# A nanobody against a peptidyl-prolyl isomerase, substitution by substitution

The surface this nanobody covers is a hydrophobic hollow, built largely from aromatic side chains on strands and helices and rimmed by loops and a few charged residues. It belongs to a peptidyl-prolyl cis-trans isomerase from Pseudomonadota, possibly one domain of a longer protein. All structures and binding effects here are computed, not measured.

Target sequence: MKCSFFGLALVLAATSSFAAAPAKETLPSGVVIETIKAGTGASPKATDTVVVNYRGTLADGTEFDSSYKRGQPATFPLNRVVPCWTQGIQHVNVGGKAKLTCPAATAYGERGIPGVIPSNATLTFEVQVLSLQ

Starting nanobody: QVQLVESGGGMVQPGGSLRLSCAASGFLLSLYYMHWVRRAPGKGPEWVSTISPGDGRTSYADSVEGRFTISRDNAKNTLYLQMNSLKPEDTALYYCAKLLPISLGERAEYWGQGTQVTVSS

In silico complex, binder last:
């Protein structure tokens, strides 16, 4: 009776179905996701609360926000953040790290944030998803 | 928890000066963008001034540039707005705000109760 071990070999071949996330992905909104480190955990949903480390930069490289400068991770309900994050972070599995490029329309548009984000700014974020809450 | 308390408002004649204070608790002021925002009677919020985290770079609305100065005292965890050469148009309820650029809605900005500034003869 040797048939049971062939079934286990087929199951192990099915485990190779975990494909790496695409290195670079562009969403219909124009959000670009560049995977730096593939996560092994769950894919965040728009209704999740994410715990992240991140830094945000303007097109000229000026850093306008960073969890690292505050000395602790930040927590965001993913449906209560800029659309770039809501859309893009769903492509970053827990434990992963990605670079998000946010067209102005997915962030603060023509209005910007006075004194912080210029009008029509494209934003770049490096985001590491640590956990879901 | 985050709390902001504005003070230092009052009545002043045109050309006068006032210094507003915003005492913060529950976070370190120097780690965040901080705004002064005002609401004139019957109008929506108008951005007045911003100070950046860390190095403390400042910016101002055109209507107040050269007359108003934003600053902070990190040891007291307190934000200031020095208002000089006040005009009747500066009459408003003044608020300080903590900004977290990524968040939307109630987590994007925290507001105090405001302090009234009235400029009249």
């Amino acid at each position: 009776m040797k048939c049971s071990f062939f079934g286990l070999a087929l199951v192990l071949a099915a485990t190779s179905s975990f494909a790496a996330a695409p290195a670079k992905e562009t969403l219909p909104s124009g959000v670009v996701i560049e995977t730096i480190k593939a996560g092994t955990g769950a894919s965040p949903k728009a209704t999740d609360t994410v715990v992240v480390n991140y830094r945000g930069t303007l097109a000229d490289g000026t850093e306008f926000d960073s969890s690292y400068k505050r000395g602790q991770p930040a927590t965001f309900p993913l449906n209560r953040v800029v659309p770039c994050w809501t859309q893009g972070i769903q492509h970053v599995n827990v434990g992963g790290k990605a670079k998000l490029t946010c067209p102005a329309a997915t962030a603060y548009g023509e209005r910007g944030i006075p004194g912080v984000i210029p009008s029509n700014a494209t934003l770049t974020f490096e985001v590491q998803v640590l956990s879901l809450q | 928890q985050v709390q902001l308390v504005e003070s230092g408002g009052g009545m002043v004649q045109p050309g006068g000066s006032l210094r507003l204070s915003c005492a913060a608790s529950g976070f370190l002021l120097s780690l965040y963008y901080m705004h002064w925002v005002r609401r004139a009677p019957g109008k929506g919020p108008e951005w007045v001034s911003t100070i950046s985290p860390g190095d403390g770079r400042t910016s101002y609305a055109d209507s107040v540039e050269g007359r108003f100065t934003i600053s902070r005292d990190n040891a007291k965890n307190t934000l200031y707005l020095q208002m000089n050469s006040l005009k009747p148009e500066d009459t408003a309820l003044y608020y300080c705000a903590k900004l977290l650029p990524i968040s939307l809605g109630e987590r994007a900005e925290y507001w105090g109760q405001g302090t009234q500034v009235t400029v009249s003869s």

Numbering is sequential along each chain and follows no antibody scheme. In the starting model, the binder's CDR3 reaches toward target Y54, F76, W85 and F125 and runs alongside the R80–V82 loop. CDR1 faces target F64 and R70, while CDR2 and framework W47 meet the target's I113–V116 loop. Each round makes one substitution in the current lead, the best design so far.

## Round 1: Y32A

As far as binding the target goes, Y32A is predicted to be strongly detrimental. In CDR1, the tyrosine rests against R70 on a target helix; with alanine, the nanobody cannot be placed reliably. A methyl group probably cannot replace the broad surface that a ring offers arginine. The starting design stays.

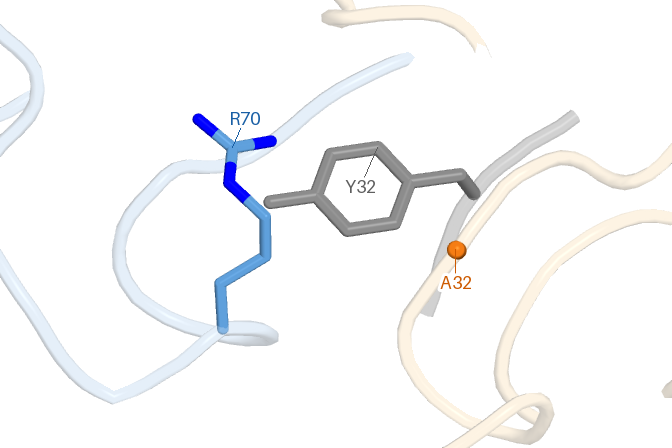
Y32A beside target R70, with the old side chain in gray, the new one in orange and the target in blue. Dashes in these pictures mark polar contacts in a single prediction; some don't hold up in repeat predictions, and the text doesn't count them.

## Round 2: L104V

Evaluated in the model, L104V helps binding. Both residues at this CDR3 position lie against target R80, V81 and V82 and make a backbone-to-backbone hydrogen bond with R80, so the contacts do not explain the gain. The variant becomes the current lead.

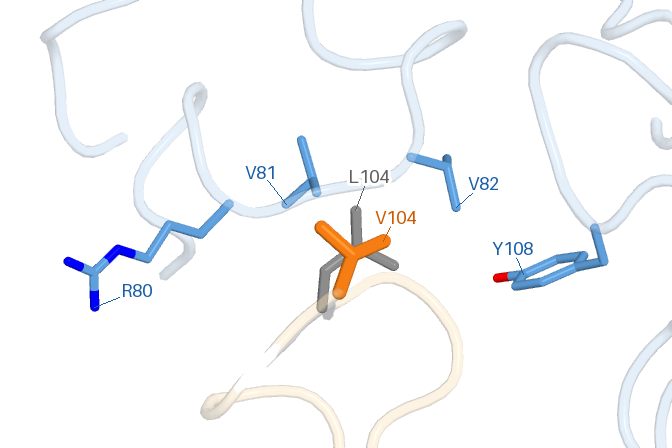
L104V with target R80, V81, V82 and Y108.

## Round 3: L99M

L99M probably makes a worse binder, according to the prediction. This CDR3 leucine only grazes target I113 and V116 in the current lead, and methionine finds no stable contact. Binder I102 also loses touch with target Y54, which suggests that L99 helps position the rest of CDR3. Leucine stays.

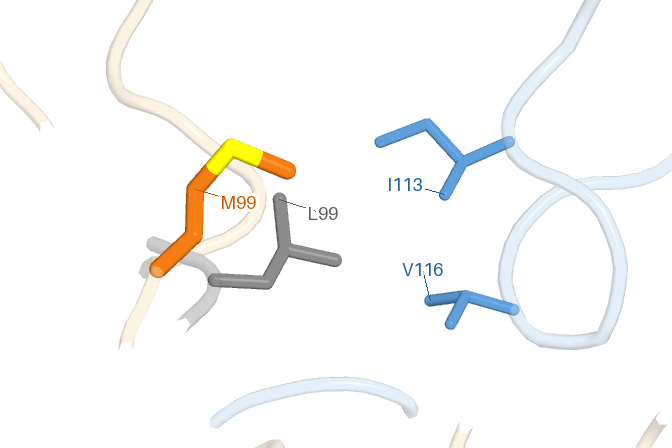
L99M near target I113 and V116.

## Round 4: I102G

For I102G, the computed consequence for complex formation is a large loss. The CDR3 isoleucine fills the hollow among target Y54, F76, V81, W85 and F125, while its backbone hydrogen-bonds to that of V82. Glycine yields no dependable binding geometry, presumably because it leaves the hollow empty and loosens the loop. It is not carried forward.

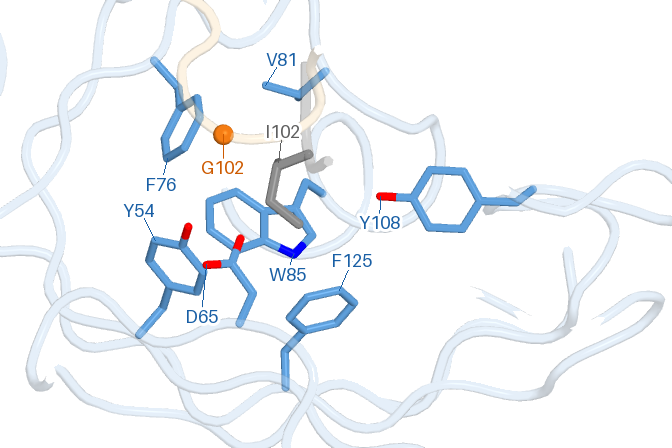
I102G, laid onto the earlier design's pose, with target Y54, D65, F76, V81, W85, Y108 and F125.

## Round 5: P101L

For binding the target, P101L is expected to be beneficial. The CDR3 proline touches target D65 and hydrogen-bonds through its backbone to Y108. Leucine gives up that bond but keeps D65 and reaches F64 and V116, and the extra nonpolar contact plausibly outweighs the loss. L101 joins V104 in the current lead.

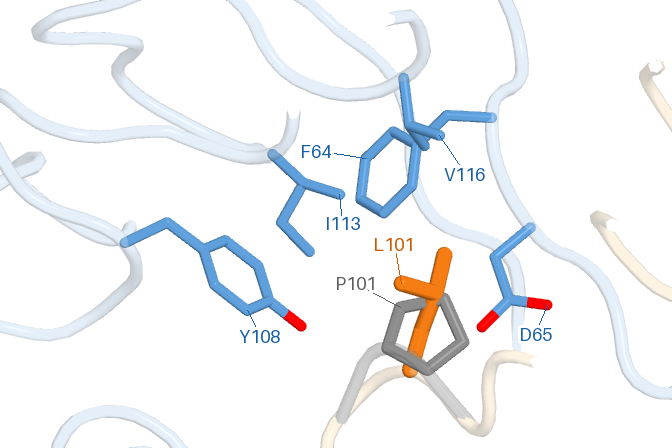
P101L among target F64, D65, Y108, I113 and V116.

## Round 6: Y33W

When binding is computed for Y33W, the substitution helps. In CDR1, tryptophan keeps the tyrosine's hydrogen bond to the backbone of target F64 and its contact with V116, though it no longer leans on F64. The indole may fit this edge of the site better, but no new contact accounts for the gain. W33 is carried forward.

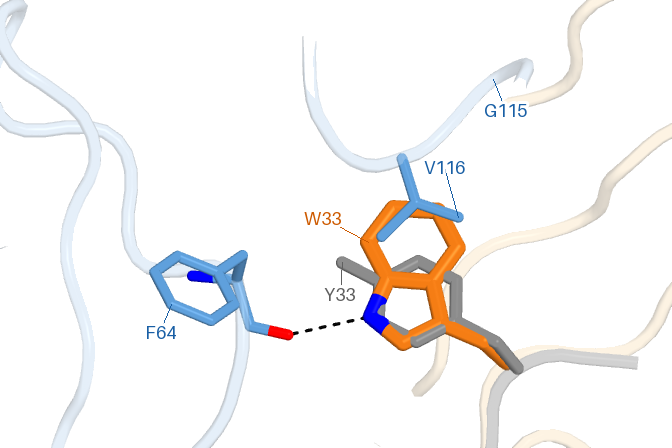
Y33W beside target F64, G115 and V116.

## Round 7: L101W

The prediction marks L101W as probably a much worse binder. In the current lead, this CDR3 leucine sits against target F64 and D65; with tryptophan, no trustworthy arrangement of the complex emerges. The space that accepts leucine is likely too tight for a rigid double ring. Leucine is retained.

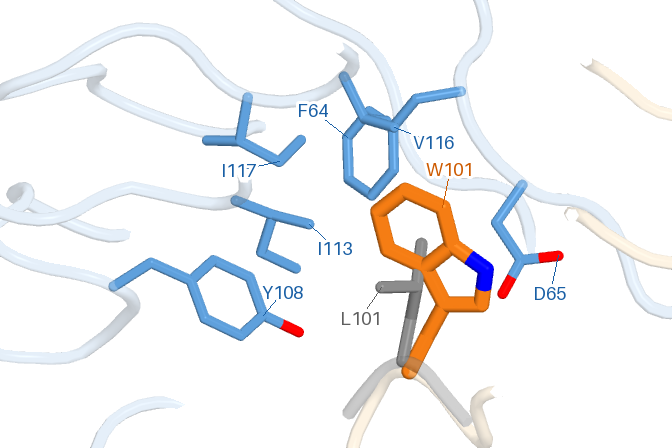
L101W with target F64, D65, Y108, I113, V116 and I117.

## Round 8: Y32K

The modelled effect of Y32K on complex formation is a loss. Lysine still lies along target R70, as the CDR1 tyrosine does, but brings a positive charge close to the arginine's own. Repulsion and the missing ring are both plausible costs. The current lead keeps Y32.

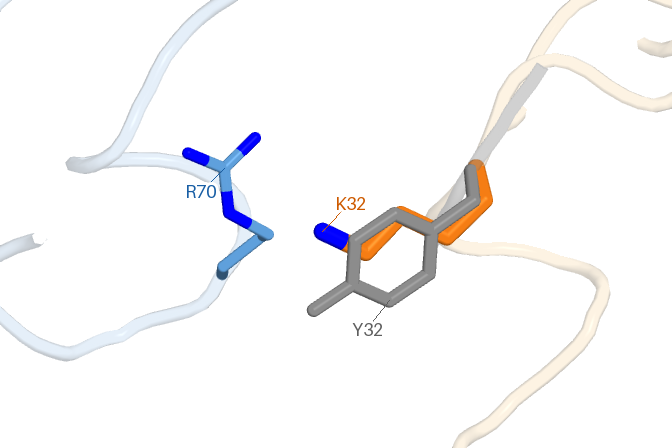
Y32K next to target R70.

## Round 9: I102R

Where binding is concerned, I102R is computed to be highly detrimental. Isoleucine occupies the hollow, with backbone hydrogen bonds to target V82 and, in this lead, Y108. Arginine only brushes F76, R80, V81, V82 and Y108, and the nanobody shifts. Binder L101 picks up a backbone bond to Y108, but binder V104 loses both its bond and its packing with R80. The hollow probably resists burying a long, charged side chain. Isoleucine stays.

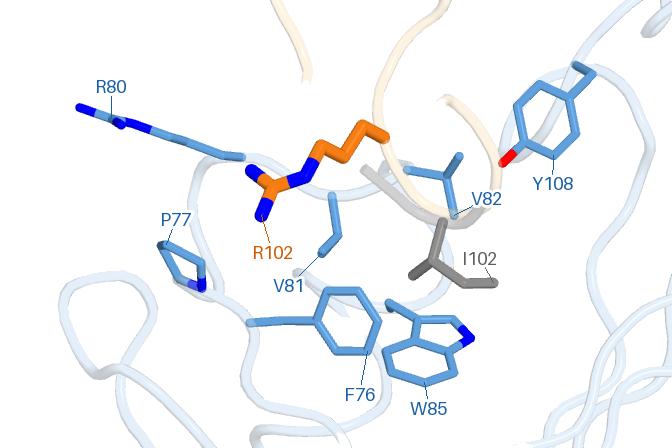
I102R with target F76, P77, R80, V81, V82, W85 and Y108.

## Round 10: I102F

On evaluation, I102F hurts predicted binding severely. The nanobody adopts a different pose, in which phenylalanine retains only the backbone hydrogen bond to target Y108 and none of isoleucine's contacts in the hollow. Hydrophobicity alone seems insufficient, and a flat ring may not fit where a compact, branched side chain does. The current lead is unchanged.

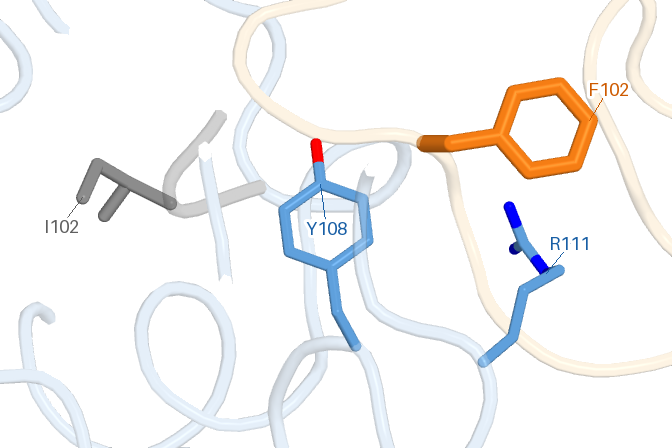
I102F, with the old binder laid onto the new pose, near target Y108 and R111.

## Round 11: L101V

L101V comes out of the model as probably a weaker binder. Valine keeps leucine's contact with target F64 but loses D65, and the backbone hydrogen bond to target Y108 passes from binder I102 to V101. The shorter, beta-branched side chain may both lack reach and nudge the loop. L101 remains.

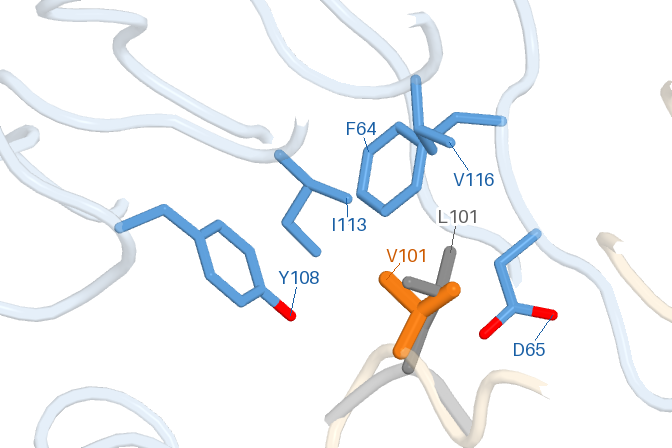
L101V among target F64, D65, Y108, I113 and V116.

## Round 12: H35M

For complex formation, H35M makes essentially no predicted difference. The CDR1 histidine hydrogen-bonds to the backbone of target P114, whereas methionine just skims I113 and P114. That bond therefore appears dispensable on its own. With nothing gained, H35 stays.

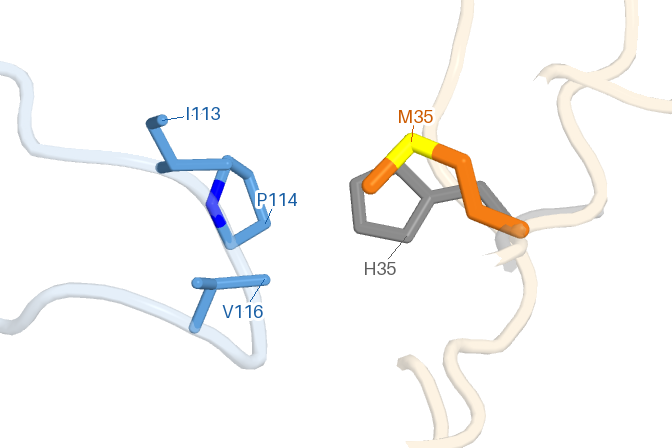
H35M near target I113, P114 and V116.

## Round 13: R107E

As far as modelled binding goes, R107E is neutral. The CDR3 arginine has only marginal contact with target R80, and glutamate forms a salt bridge with it. The pairing looks attractive, but the cost of stripping water from both charges may cancel the benefit. The current lead keeps R107.

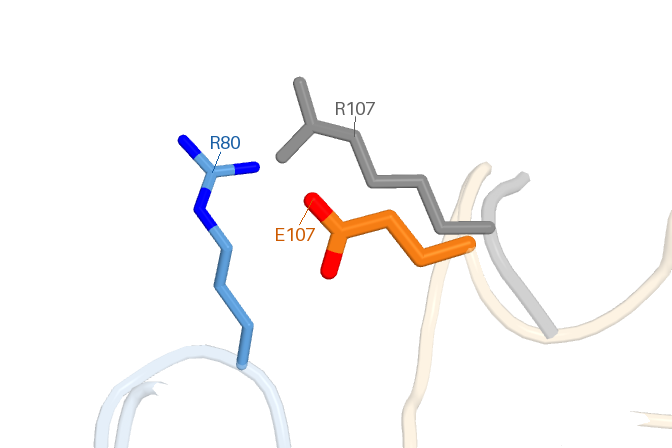
R107E beside target R80.

## Round 14: V104L

Computed binding is neither helped nor hurt appreciably by V104L, which restores the starting residue. The backbone bond to target R80 and the contacts with R80, V81 and V82 all persist. Valine's advantage in round 2 does not reappear, perhaps because binder positions 33 and 101 have since changed; the contacts offer no explanation. V104 stays.

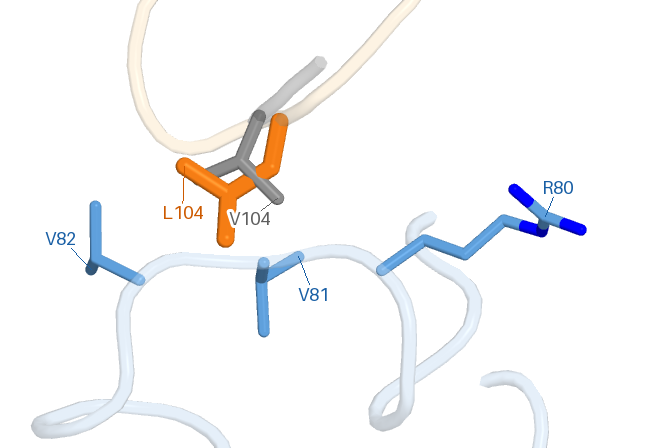
V104L alongside target R80, V81 and V82.

## Round 15: T50S

T50S is probably a poorer binder, by the calculation. The CDR2 threonine sits against target G115, while serine makes only glancing contact with P114 and G115, and binder H35 loses its hydrogen bond to P114. Since H35M gives up that bond without evident cost, the missing methyl group is the likelier cause. Threonine is retained.

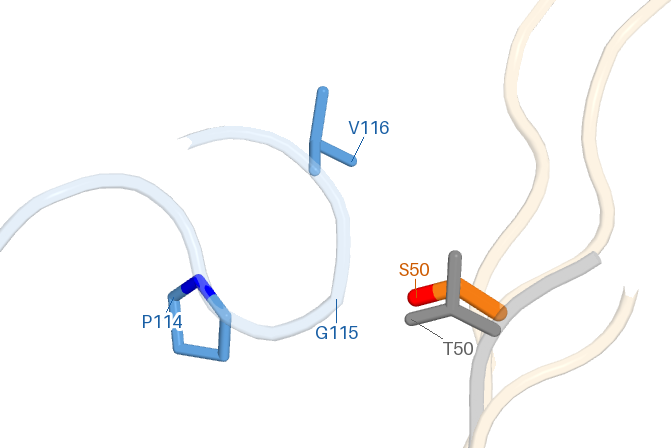
T50S near target P114, G115 and V116.

## Round 16: W33M

The predicted consequence of W33M for the complex is a large loss. Methionine still touches target V116 but cannot donate tryptophan's hydrogen bond to the F64 backbone. Binder H35 also loses its bond to target P114, and binder T50 its contact with G115. A ring with a donor, which tyrosine and tryptophan both supply, seems to steady this side of the interface. W33 stays.

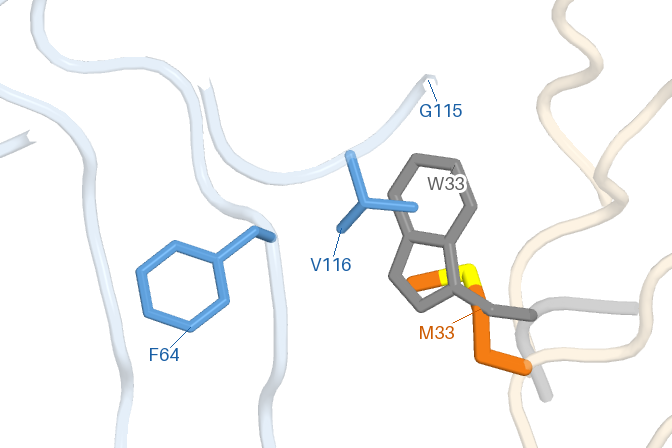
W33M beside target F64, G115 and V116.

## The design with Y33W, P101L and L104V

The best design overall carries Y33W, P101L and L104V. It is predicted to bind far better than the starting nanobody, and its interface is modelled with confidence.

Final sequence: QVQLVESGGGMVQPGGSLRLSCAASGFLLSLYWMHWVRRAPGKGPEWVSTISPGDGRTSYADSVEGRFTISRDNAKNTLYLQMNSLKPEDTALYYCAKLLLISVGERAEYWGQGTQVTVSS

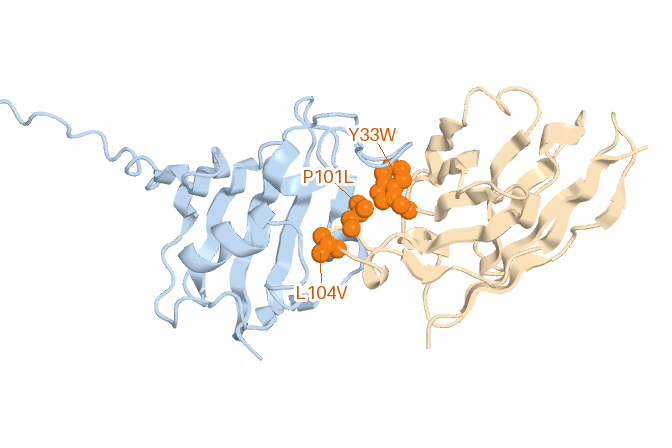
The whole final complex, with the target in pale blue, the binder in pale orange and the side chains changed by Y33W, P101L and L104V as orange spheres.

## What this target wants from a binder

The predictions favor a CDR3 that seats isoleucine at position 102 in the aromatic hollow, with backbone hydrogen bonds from the loop to target R80, V82 and Y108. Beside it, position 101 does best with leucine against target F64 and D65, and position 104 accepts valine or leucine in the final setting. Leucine is preferred to methionine at 99, despite little direct contact.

Around the rim, the models favor tyrosine at binder position 32 against target R70, a hydrogen-bonding aromatic at 33, preferably tryptophan, and threonine at 50 against target G115. Binder L31 and W47 also make contact but are untested. Methionine at 35 and a salt bridge from 107 bring no computed advantage.

The predictions argue against emptying the hollow or offering it a charge or a phenyl ring, against tryptophan or valine at 101, against trimming threonine 50 to serine, and against removing the ring at 32 or 33.